# Mutating a nanobody against a DUF2493 domain-containing protein

Our target was a DUF2493 domain-containing protein from Eubacteriales.

Target sequence: MQKKRREKAVKLAIVGSRTMGEEFYELLEKNVPNGVTTILSGGAKGADSLARRVAQERKIPLEEILPNYKIFGKMAPIVRNREIVQKADLVLCLWDGASPGTRNVIALCMELNKPFQLLEPEL

Starting nanobody, numbered sequentially like the target: QVQLQESGGGLVQPGGSLRLSCAASGSISSFNMMGWYRQAPGKQRELVAAIIGRSFLSYADSVKGRFTISRDNAKNTVYLQMNSLKPEDTAVYYCTAQRRGEVETYWGQGTQVTVSS

Modelled complex:
């Protein structure tokens, strides 16, 4: 039954605020859908560290997409965020309600009609 | 299932104003995003304005300074105040929303805005 092993590639971007520490790992992990074949991340602190832990614990390949300041200068984080959103099938955002980088990703998801789920752990 | 109902569209002269309303069938406090998109004939649908999370407002560059999005939680309604209207603002305007913790985006039926002399 060889054809049963062939699954569709599903790329999940995990993005979020640098302020999202390990106390939010369980919230993030329980919202990661089954069938994810690649996790995309920005390679920063906070939520991106949690994404690395999810990838390790679930044994899912991690692709970190870093800003290229040499080519894009001050625009590098914006260009990187667009690349992440474009590559993803779904974007999972862990947002403190304030961080500008995560706001940019949410706005990009809406602009590009990319499915996203916003996790905002504070009341 | 969330139902969204737009109202307030119509015909207006250039430089005029309109206020669009979007009534939701449930409490809008459960949404982590509400917004407005528009689609003109022969063009792709584009984001106009959104409220993201508690209070972050996002606007398309083409409407900044002219359009204002707001909400009234008590009436479960989101508004789009459109001032200084131009012929290029002519489109069907759609209300959208996403419930907290969900991926699904809900859409209204749309309301026509026509800006013409």
């Amino acid at each position: 039954m060889q054809k049963k092993r062939r699954e569709k590639a599903v790329k999940l971007a995990i993005v979020g605020s640098r302020t999202m520490g390990e106390e939010f790992y369980e919230l993030l992990e329980k919202n990661v859908p089954n069938g994810v074949t690649t996790i995309l991340s920005g390679g920063a602190k906070g939520a991106d560290s949690l994404a690395r832990r999810v990838a390790q614990e679930r044994k899912i390949p991690l692709e970190e997409i870093l800003p290229n300041y040499k080519i894009f200068g001050k625009m590098a984080p914006i260009v990187r965020n667009r690349e992440i959103v474009q590559k993803a099938d779904l974007v999972l955002c862990l947002w403190d309600g304030a961080s500008p980088g995560t706001r940019n990703v949410i706005a990009l998801c809406m602009e590009l009609n990319k499915p996203f789920q916003l996790l905002e752990p504070e009341l | 299932q969330v139902q969204l109902q737009e109202s307030g569209g119509g015909l207006v002269q250039p430089g005029g104003s309109l206020r669009l309303s979007c009534a939701a069938s449930g409490s809008i406090s459960s949404f982590n995003m509400m917004g407005w998109y528009r689609q003109a004939p022969g063009k792709q649908r584009e984001l106009v304005a959104a409220i993201i999370g508690r209070s972050f407002l996002s606007y398309a560059d083409s409407v900044k300074g002219r359009f204002t999005i707001s909400r009234d939680n008590a009436k479960n309604t989101v508004y789009l105040q459109m001032n200084s209207l131009k012929p290029e603002d002519t489109a069907v305007y759609y209300c959208t929303a996403q419930r907290r913790g969900e991926v699904e985006t809900y859409w209204g039926q749309g309301t026509q805005v026509t800006v013409s002399s």

Every structure and effect you will meet was predicted by computer, not measured.

## 1. Gly53→Tyr + Arg54→Phe + Phe56→Glu

We began in the nanobody's CDR2, where Gly53 grazed target Trp95, Arg54 had no lasting partner and Phe56 leaned on target Arg103. This mutant was expected to be a weaker binder. The pose shifted, and although Tyr53 and Phe54 found contacts around target Glu120, Glu56 found none, perhaps a costly loss.

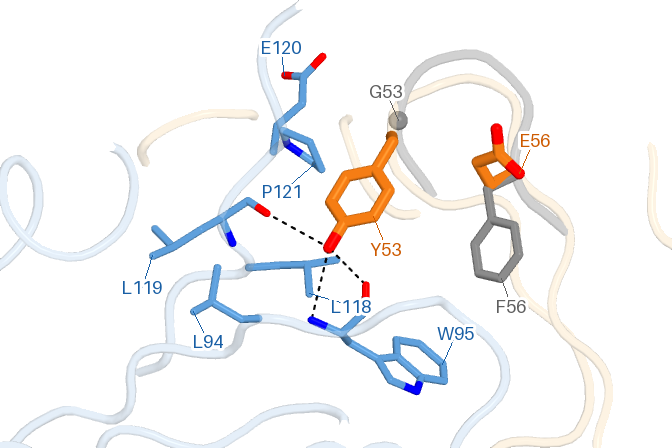
Gly53→Tyr and Phe56→Glu near target Trp95 and Leu118 through Pro121, with the old binder overlaid on the new pose (old side chains gray, new orange, target blue). Each close-up shows one of several predicted models, with close polar atoms joined by dashes; the text goes by what most predictions agree on, which may be fewer bonds.

## 2. Ile52→Trp

Next door, Ile52 rested against the target's helix at Ile106, Ala107 and Met110. Tryptophan was predicted to diminish binding sharply. No reliable pose emerged, suggesting too little room for its rings.

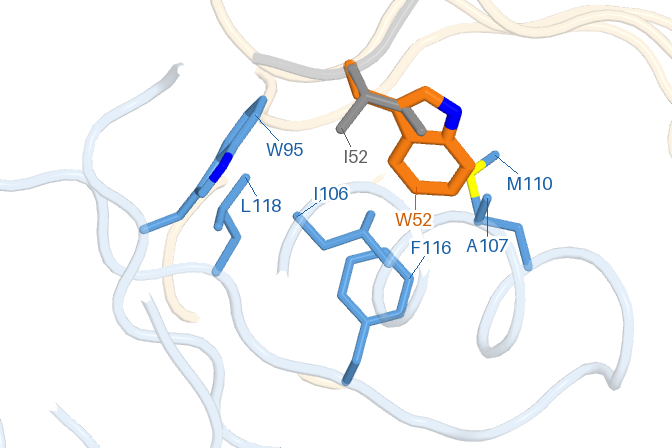
Ile52→Trp, overlaid on the earlier pose, near target Ile106, Ala107 and Met110.

## 3. Glu102→Gln

Over in CDR3, Glu102 only brushed target Phe116 and Gln117. Removing its charge left predicted binding essentially unchanged. Glutamine stayed just as peripheral, so the charge probably mattered little.

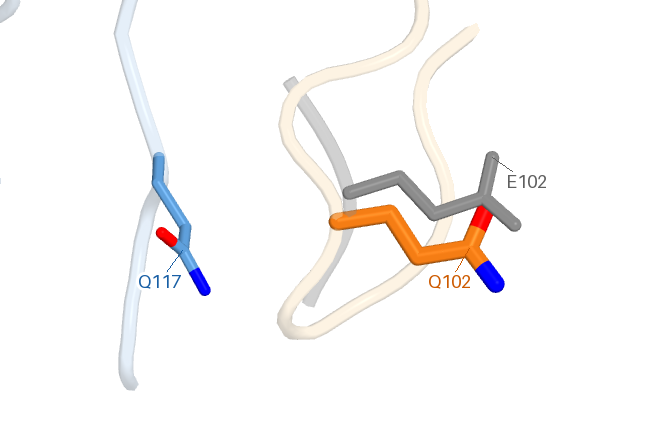
Glu102→Gln beside target Gln117.

## 4. Asn32→Ser + Ile52→Val + Glu102→Ala

Here three side chains shrank: CDR1's Asn32 against target Leu118, Ile52 on the helix, and peripheral Glu102. The result was expected to be a stronger binder and became the parent sequence. Ser32 kept Leu118, Val52 kept Ile106 and Met110, and the nanobody's Phe56 reached target Trp95, though some packing elsewhere disappeared. Trimming may have improved the fit, but we cannot credit any one mutation.

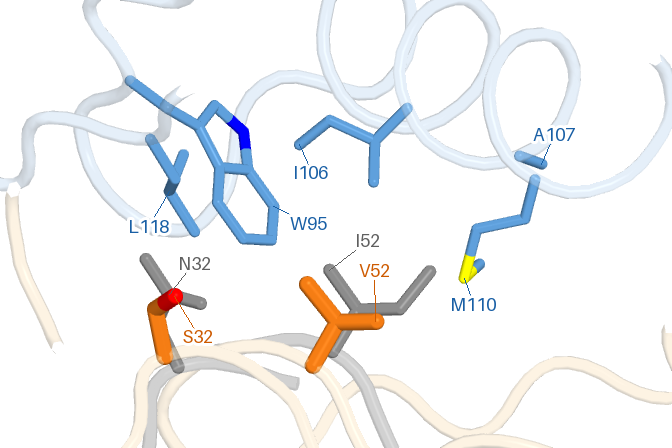
Ile52→Val and Asn32→Ser near target Ile106, Met110 and Leu118.

## 5. Val52→Arg + Val103→Asn

Both valines met hydrophobic surface: Val52 at target Ile106 and Met110, and CDR3's Val103 at target Leu90 and Gln117. Together, the mutations were predicted to diminish binding greatly. No dependable pose remained; a long, charged arginine plausibly suited the helix poorly, though asparagine may have contributed.

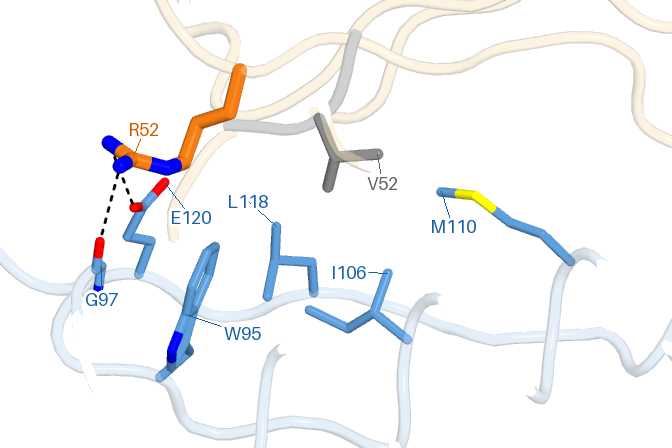
Val52→Arg near target Trp95, Ile106 and Met110.

## 6. Ser32→Arg + Arg54→Tyr + Gly101→Ala

In the parent sequence, Ser32 touched target Leu118, Arg54 skimmed Glu120, and Gly101's backbone hydrogen-bonded to Gln117. We got a much weaker expected binder, with no trustworthy pose. Crowding along the target's strand was one possible cause.

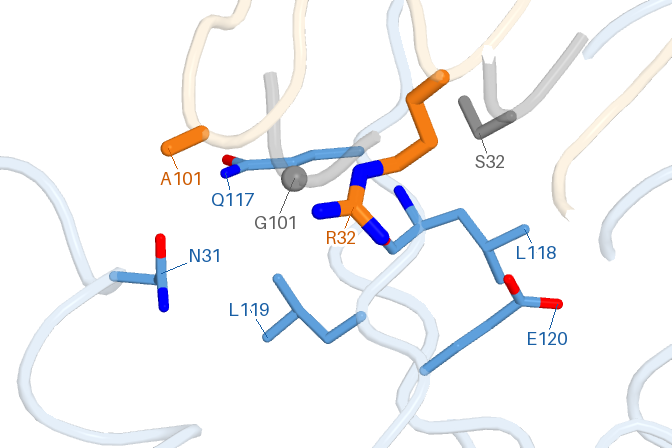
Gly101→Ala and Ser32→Arg along target Gln117 through Glu120.

## 7. Gln98→Arg

CDR3's Gln98 hydrogen-bonded to the backbone of target Phe116. Arginine was predicted to diminish binding severely. It kept that bond and added packing, but the nanobody's Tyr37 lost its bond to target Met110, and Phe56 left target Trp95. The longer side chain may have unsettled the interface, though these losses hardly explained so large a drop.

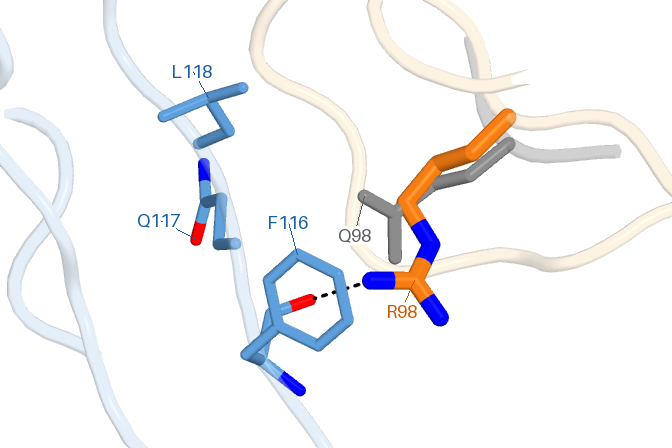
Gln98→Arg beside target Phe116, Gln117 and Leu118.

## 8. Arg100→Lys + Gly101→Pro + Val103→Ile

Staying in CDR3, Arg100 formed a salt bridge with target Glu120, Gly101 bonded to Gln117, and Val103 lay against Leu90 and Gln117. This mutant was expected to be a far weaker binder. It could not be placed reliably. Proline, rigid and lacking a backbone NH, was a reasonable suspect, but was never tested alone.

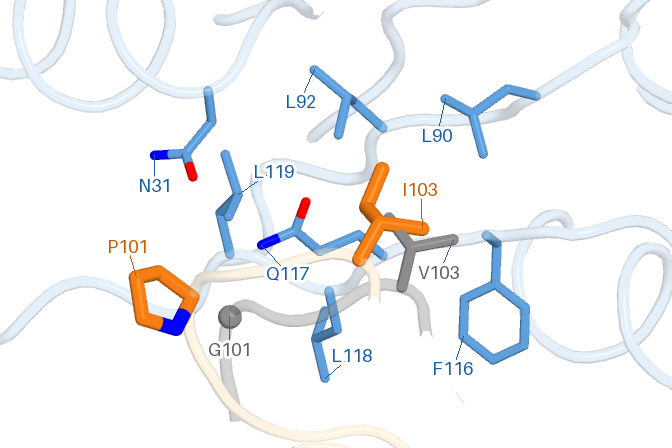
Val103→Ile and Gly101→Pro near target Leu90, Gln117 and Leu118.

## 9. Arg100→Val

What about changing only Arg100, the partner of target Glu120? That was predicted to diminish binding. Valine merely grazed target Leu118, apparently too short to reach Glu120.

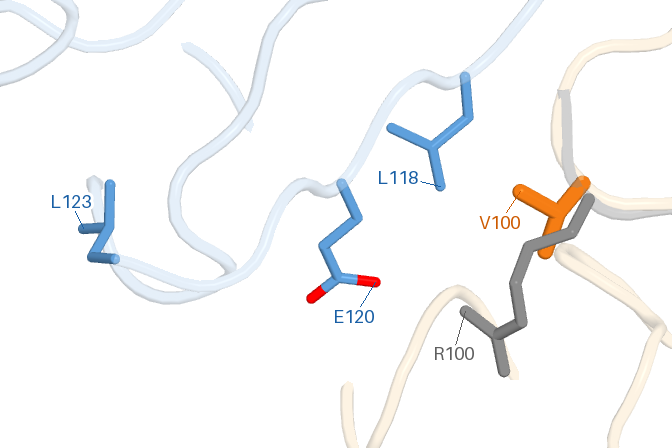
Arg100→Val near target Leu118 and Glu120.

## 10. Phe56→Gln + Arg100→Phe + Val103→Ser

Phe56 sat against target Trp95 and Arg103, Arg100 paired with Glu120, and Val103 met Leu90 and Gln117. Predicted binding held roughly steady. Gln56 kept Trp95 and hydrogen-bonded to target Gly97 and Arg103, while Phe100 and Arg54 engaged Glu120. These gains may have offset the missing salt bridge and Ser103's fainter contacts.

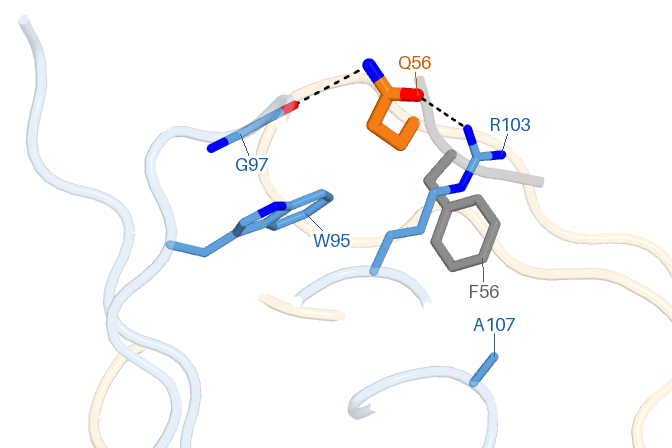
Phe56→Gln among target Trp95, Gly97 and Arg103.

## 11. Gly53→Ala + Arg54→Phe + Val103→Ala

Gly53 and Arg54 hovered at the fringe of target Glu120, while Val103 covered Leu90 and Gln117. A weaker binder was expected from this combination. Ala53 reached target Trp95, but Phe54 had no stable partner and Ala103 lost Leu90. Any of the three could have been responsible.

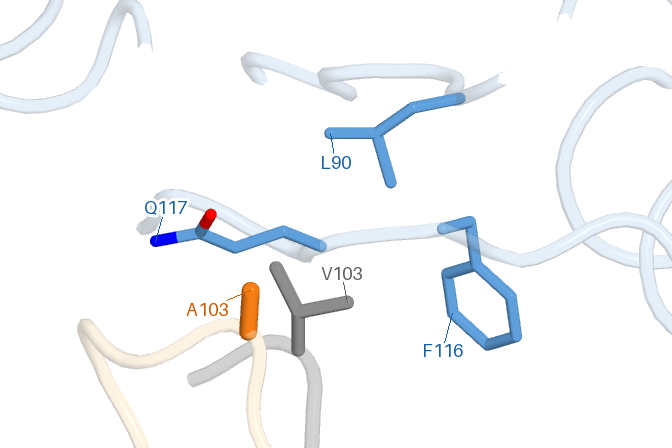
Val103→Ala near target Leu90, Phe116 and Gln117.

## 12. Val52→Asp + Gly53→Leu

Val52 contacted target Ile106 and Met110, and Gly53 lightly touched Leu118 and Glu120. The pair was predicted to diminish binding drastically. Asp52 left the helix for target Trp95 and lay near the equally negative Glu120, while Leu53 held nothing consistently. Lost hydrophobic contact and charge repulsion were likely contributors.

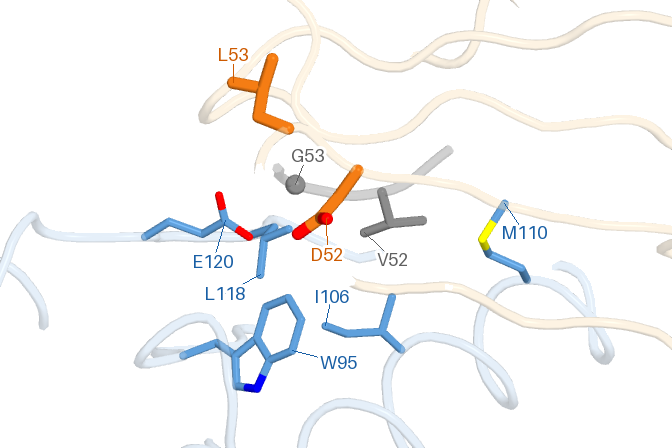
Val52→Asp and Gly53→Leu near target Trp95, Ile106, Met110 and Glu120.

## 13. Ser55→Gly + Phe56→Trp

Further along CDR2, Ser55 had no regular partner, and Phe56 met target Trp95 and Arg103. These mutations were predicted to boost binding, and we carried both forward. Trp56 kept those contacts and extended to target Ile106, Ala107 and Met110. Its broader ring probably helped, although Gly55, still without contacts, might have eased the turn.

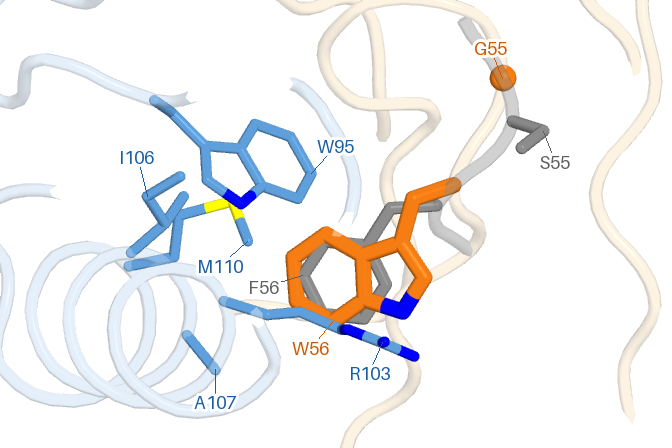
Phe56→Trp and Ser55→Gly near target Trp95, Arg103, Ile106, Ala107 and Met110.

## 14. Ser58→Asn

Nearby, Ser58 only just reached target Ala107 and Met110. With asparagine, the nanobody was expected to be a stronger binder, giving us a new parent sequence. Asn58 settled against both residues, and the nanobody's Met33 regained Met110, although Tyr37 lost its bond there. The extra length seemingly filled a gap.

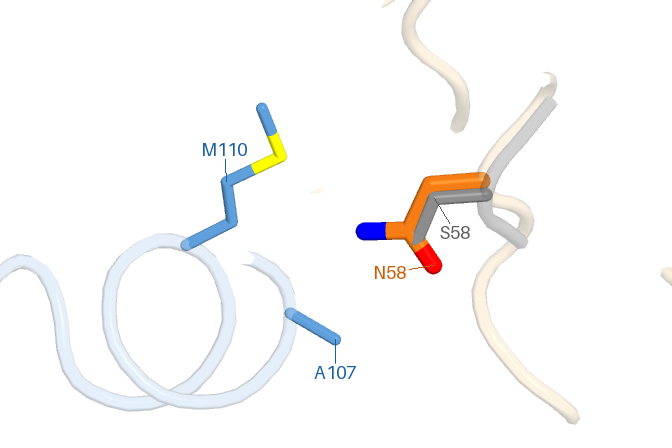
Ser58→Asn against target Ala107 and Met110.

## 15. Gly53→Arg

We returned to Gly53, still skimming target Leu118 and Glu120. Arginine was predicted to diminish binding. Notice that it touched both residues, salt-bridged to Glu120 and brought gains elsewhere, yet Trp56 lost target Trp95. Perhaps the loop needed glycine's compactness or flexibility more than new contacts.

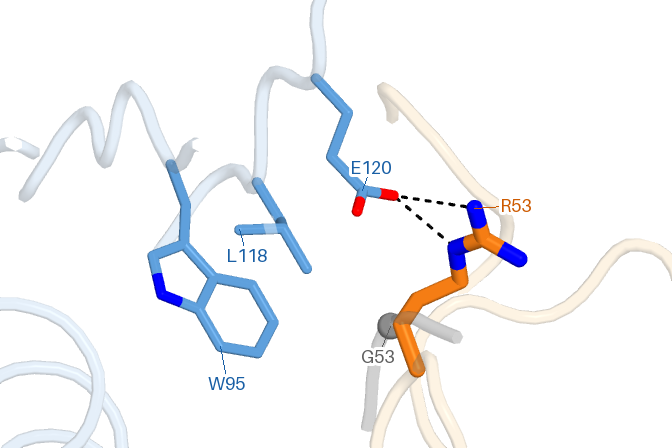
Gly53→Arg near target Trp95, Leu118 and Glu120.

## 16. Arg100→Gln

Again we had Arg100 and its salt bridge to target Glu120. This time, expected binding scarcely moved. Gln100 lay against target Leu119, and both it and Arg54 hydrogen-bonded with Glu120. Unlike valine, glutamine still reached that residue, suggesting that contact mattered more than charge.

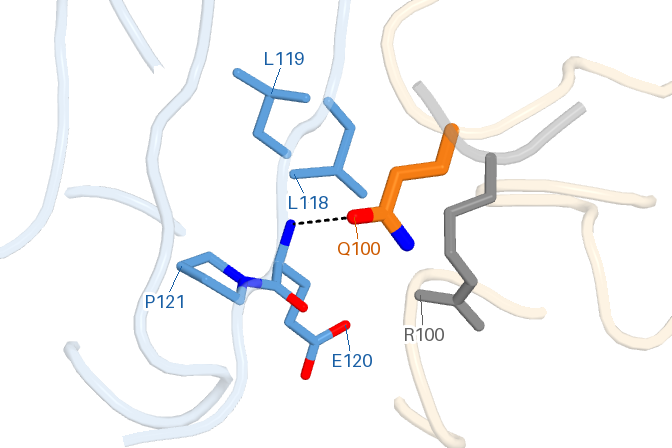
Arg100→Gln beside target Leu118 through Pro121.

## 17. Val103→Trp

The nanobody's Val103 rested on target Leu90 and Gln117. Tryptophan was expected to give a comparable binder. It spread onto target Leu12, Pro33, Val91, Leu92 and Phe116, but the nanobody's Gly101 lost its bonds to target Gln117 and Leu118. The changes may have cancelled out.

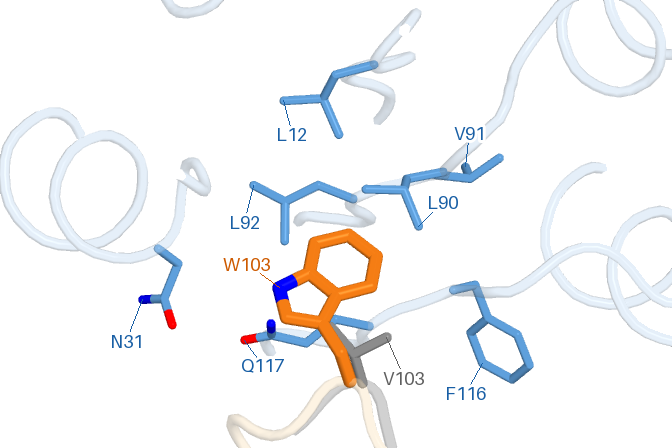
Val103→Trp among target Leu12, Leu90, Leu92, Phe116 and Gln117.

## 18. Val103→Met

The same valine, against target Leu90 and Gln117, now became a flexible methionine. No real change in binding was predicted. Met103 added target Pro115 and Phe116, while Gly101 lost its backbone bond to Leu118, possibly a similar trade.

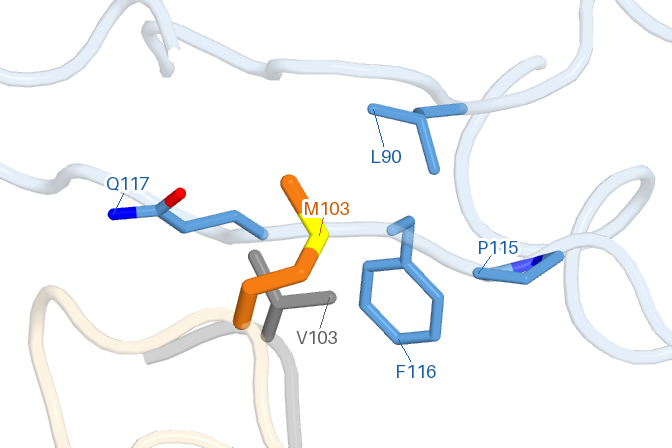
Val103→Met near target Leu90, Pro115, Phe116 and Gln117.

## What this target wants

Our best design was mutant 14, carrying Asn32→Ser + Ile52→Val + Ser55→Gly + Phe56→Trp + Ser58→Asn + Glu102→Ala. It was expected to be a much stronger binder than the start, with a confidently modelled interface.

Final sequence: QVQLQESGGGLVQPGGSLRLSCAASGSISSFSMMGWYRQAPGKQRELVAAIVGRGWLNYADSVKGRFTISRDNAKNTVYLQMNSLKPEDTAVYYCTAQRRGAVETYWGQGTQVTVSS

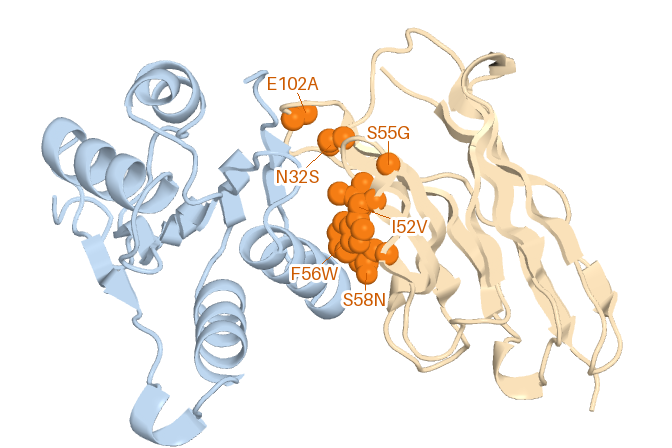
The final complex, with the target pale blue, the nanobody pale orange and mutated side chains as orange spheres.

So what did the predictions favor? First, close cover of the target's helix. The nanobody's Met33, Leu47, Ala50 and Val52 surrounded target Met110, Asn58 filled in beside Ala107, and the broad Trp56 spanned from target Trp95 to the helix. Position 52 did best with a compact hydrophobic residue.

Second, they favored hydrogen bonds along the target's Phe116 to Leu118 strand, made by the nanobody's Gln98 and Gly101, with a small Ser32 alongside. Beyond the strand, Arg54 and Arg100 held target Glu120, and glutamine served about equally at 100. Enlarging the nanobody's Val103 brought no net gain.

Finally, they argued against bulk or charge at nanobody position 52, arginine at 98 and valine at 100. Every mutant replacing Gly53 or Gly101 also lost predicted binding, although only Gly53→Arg was tested alone. On this target, extra contacts were no guarantee of a better prediction.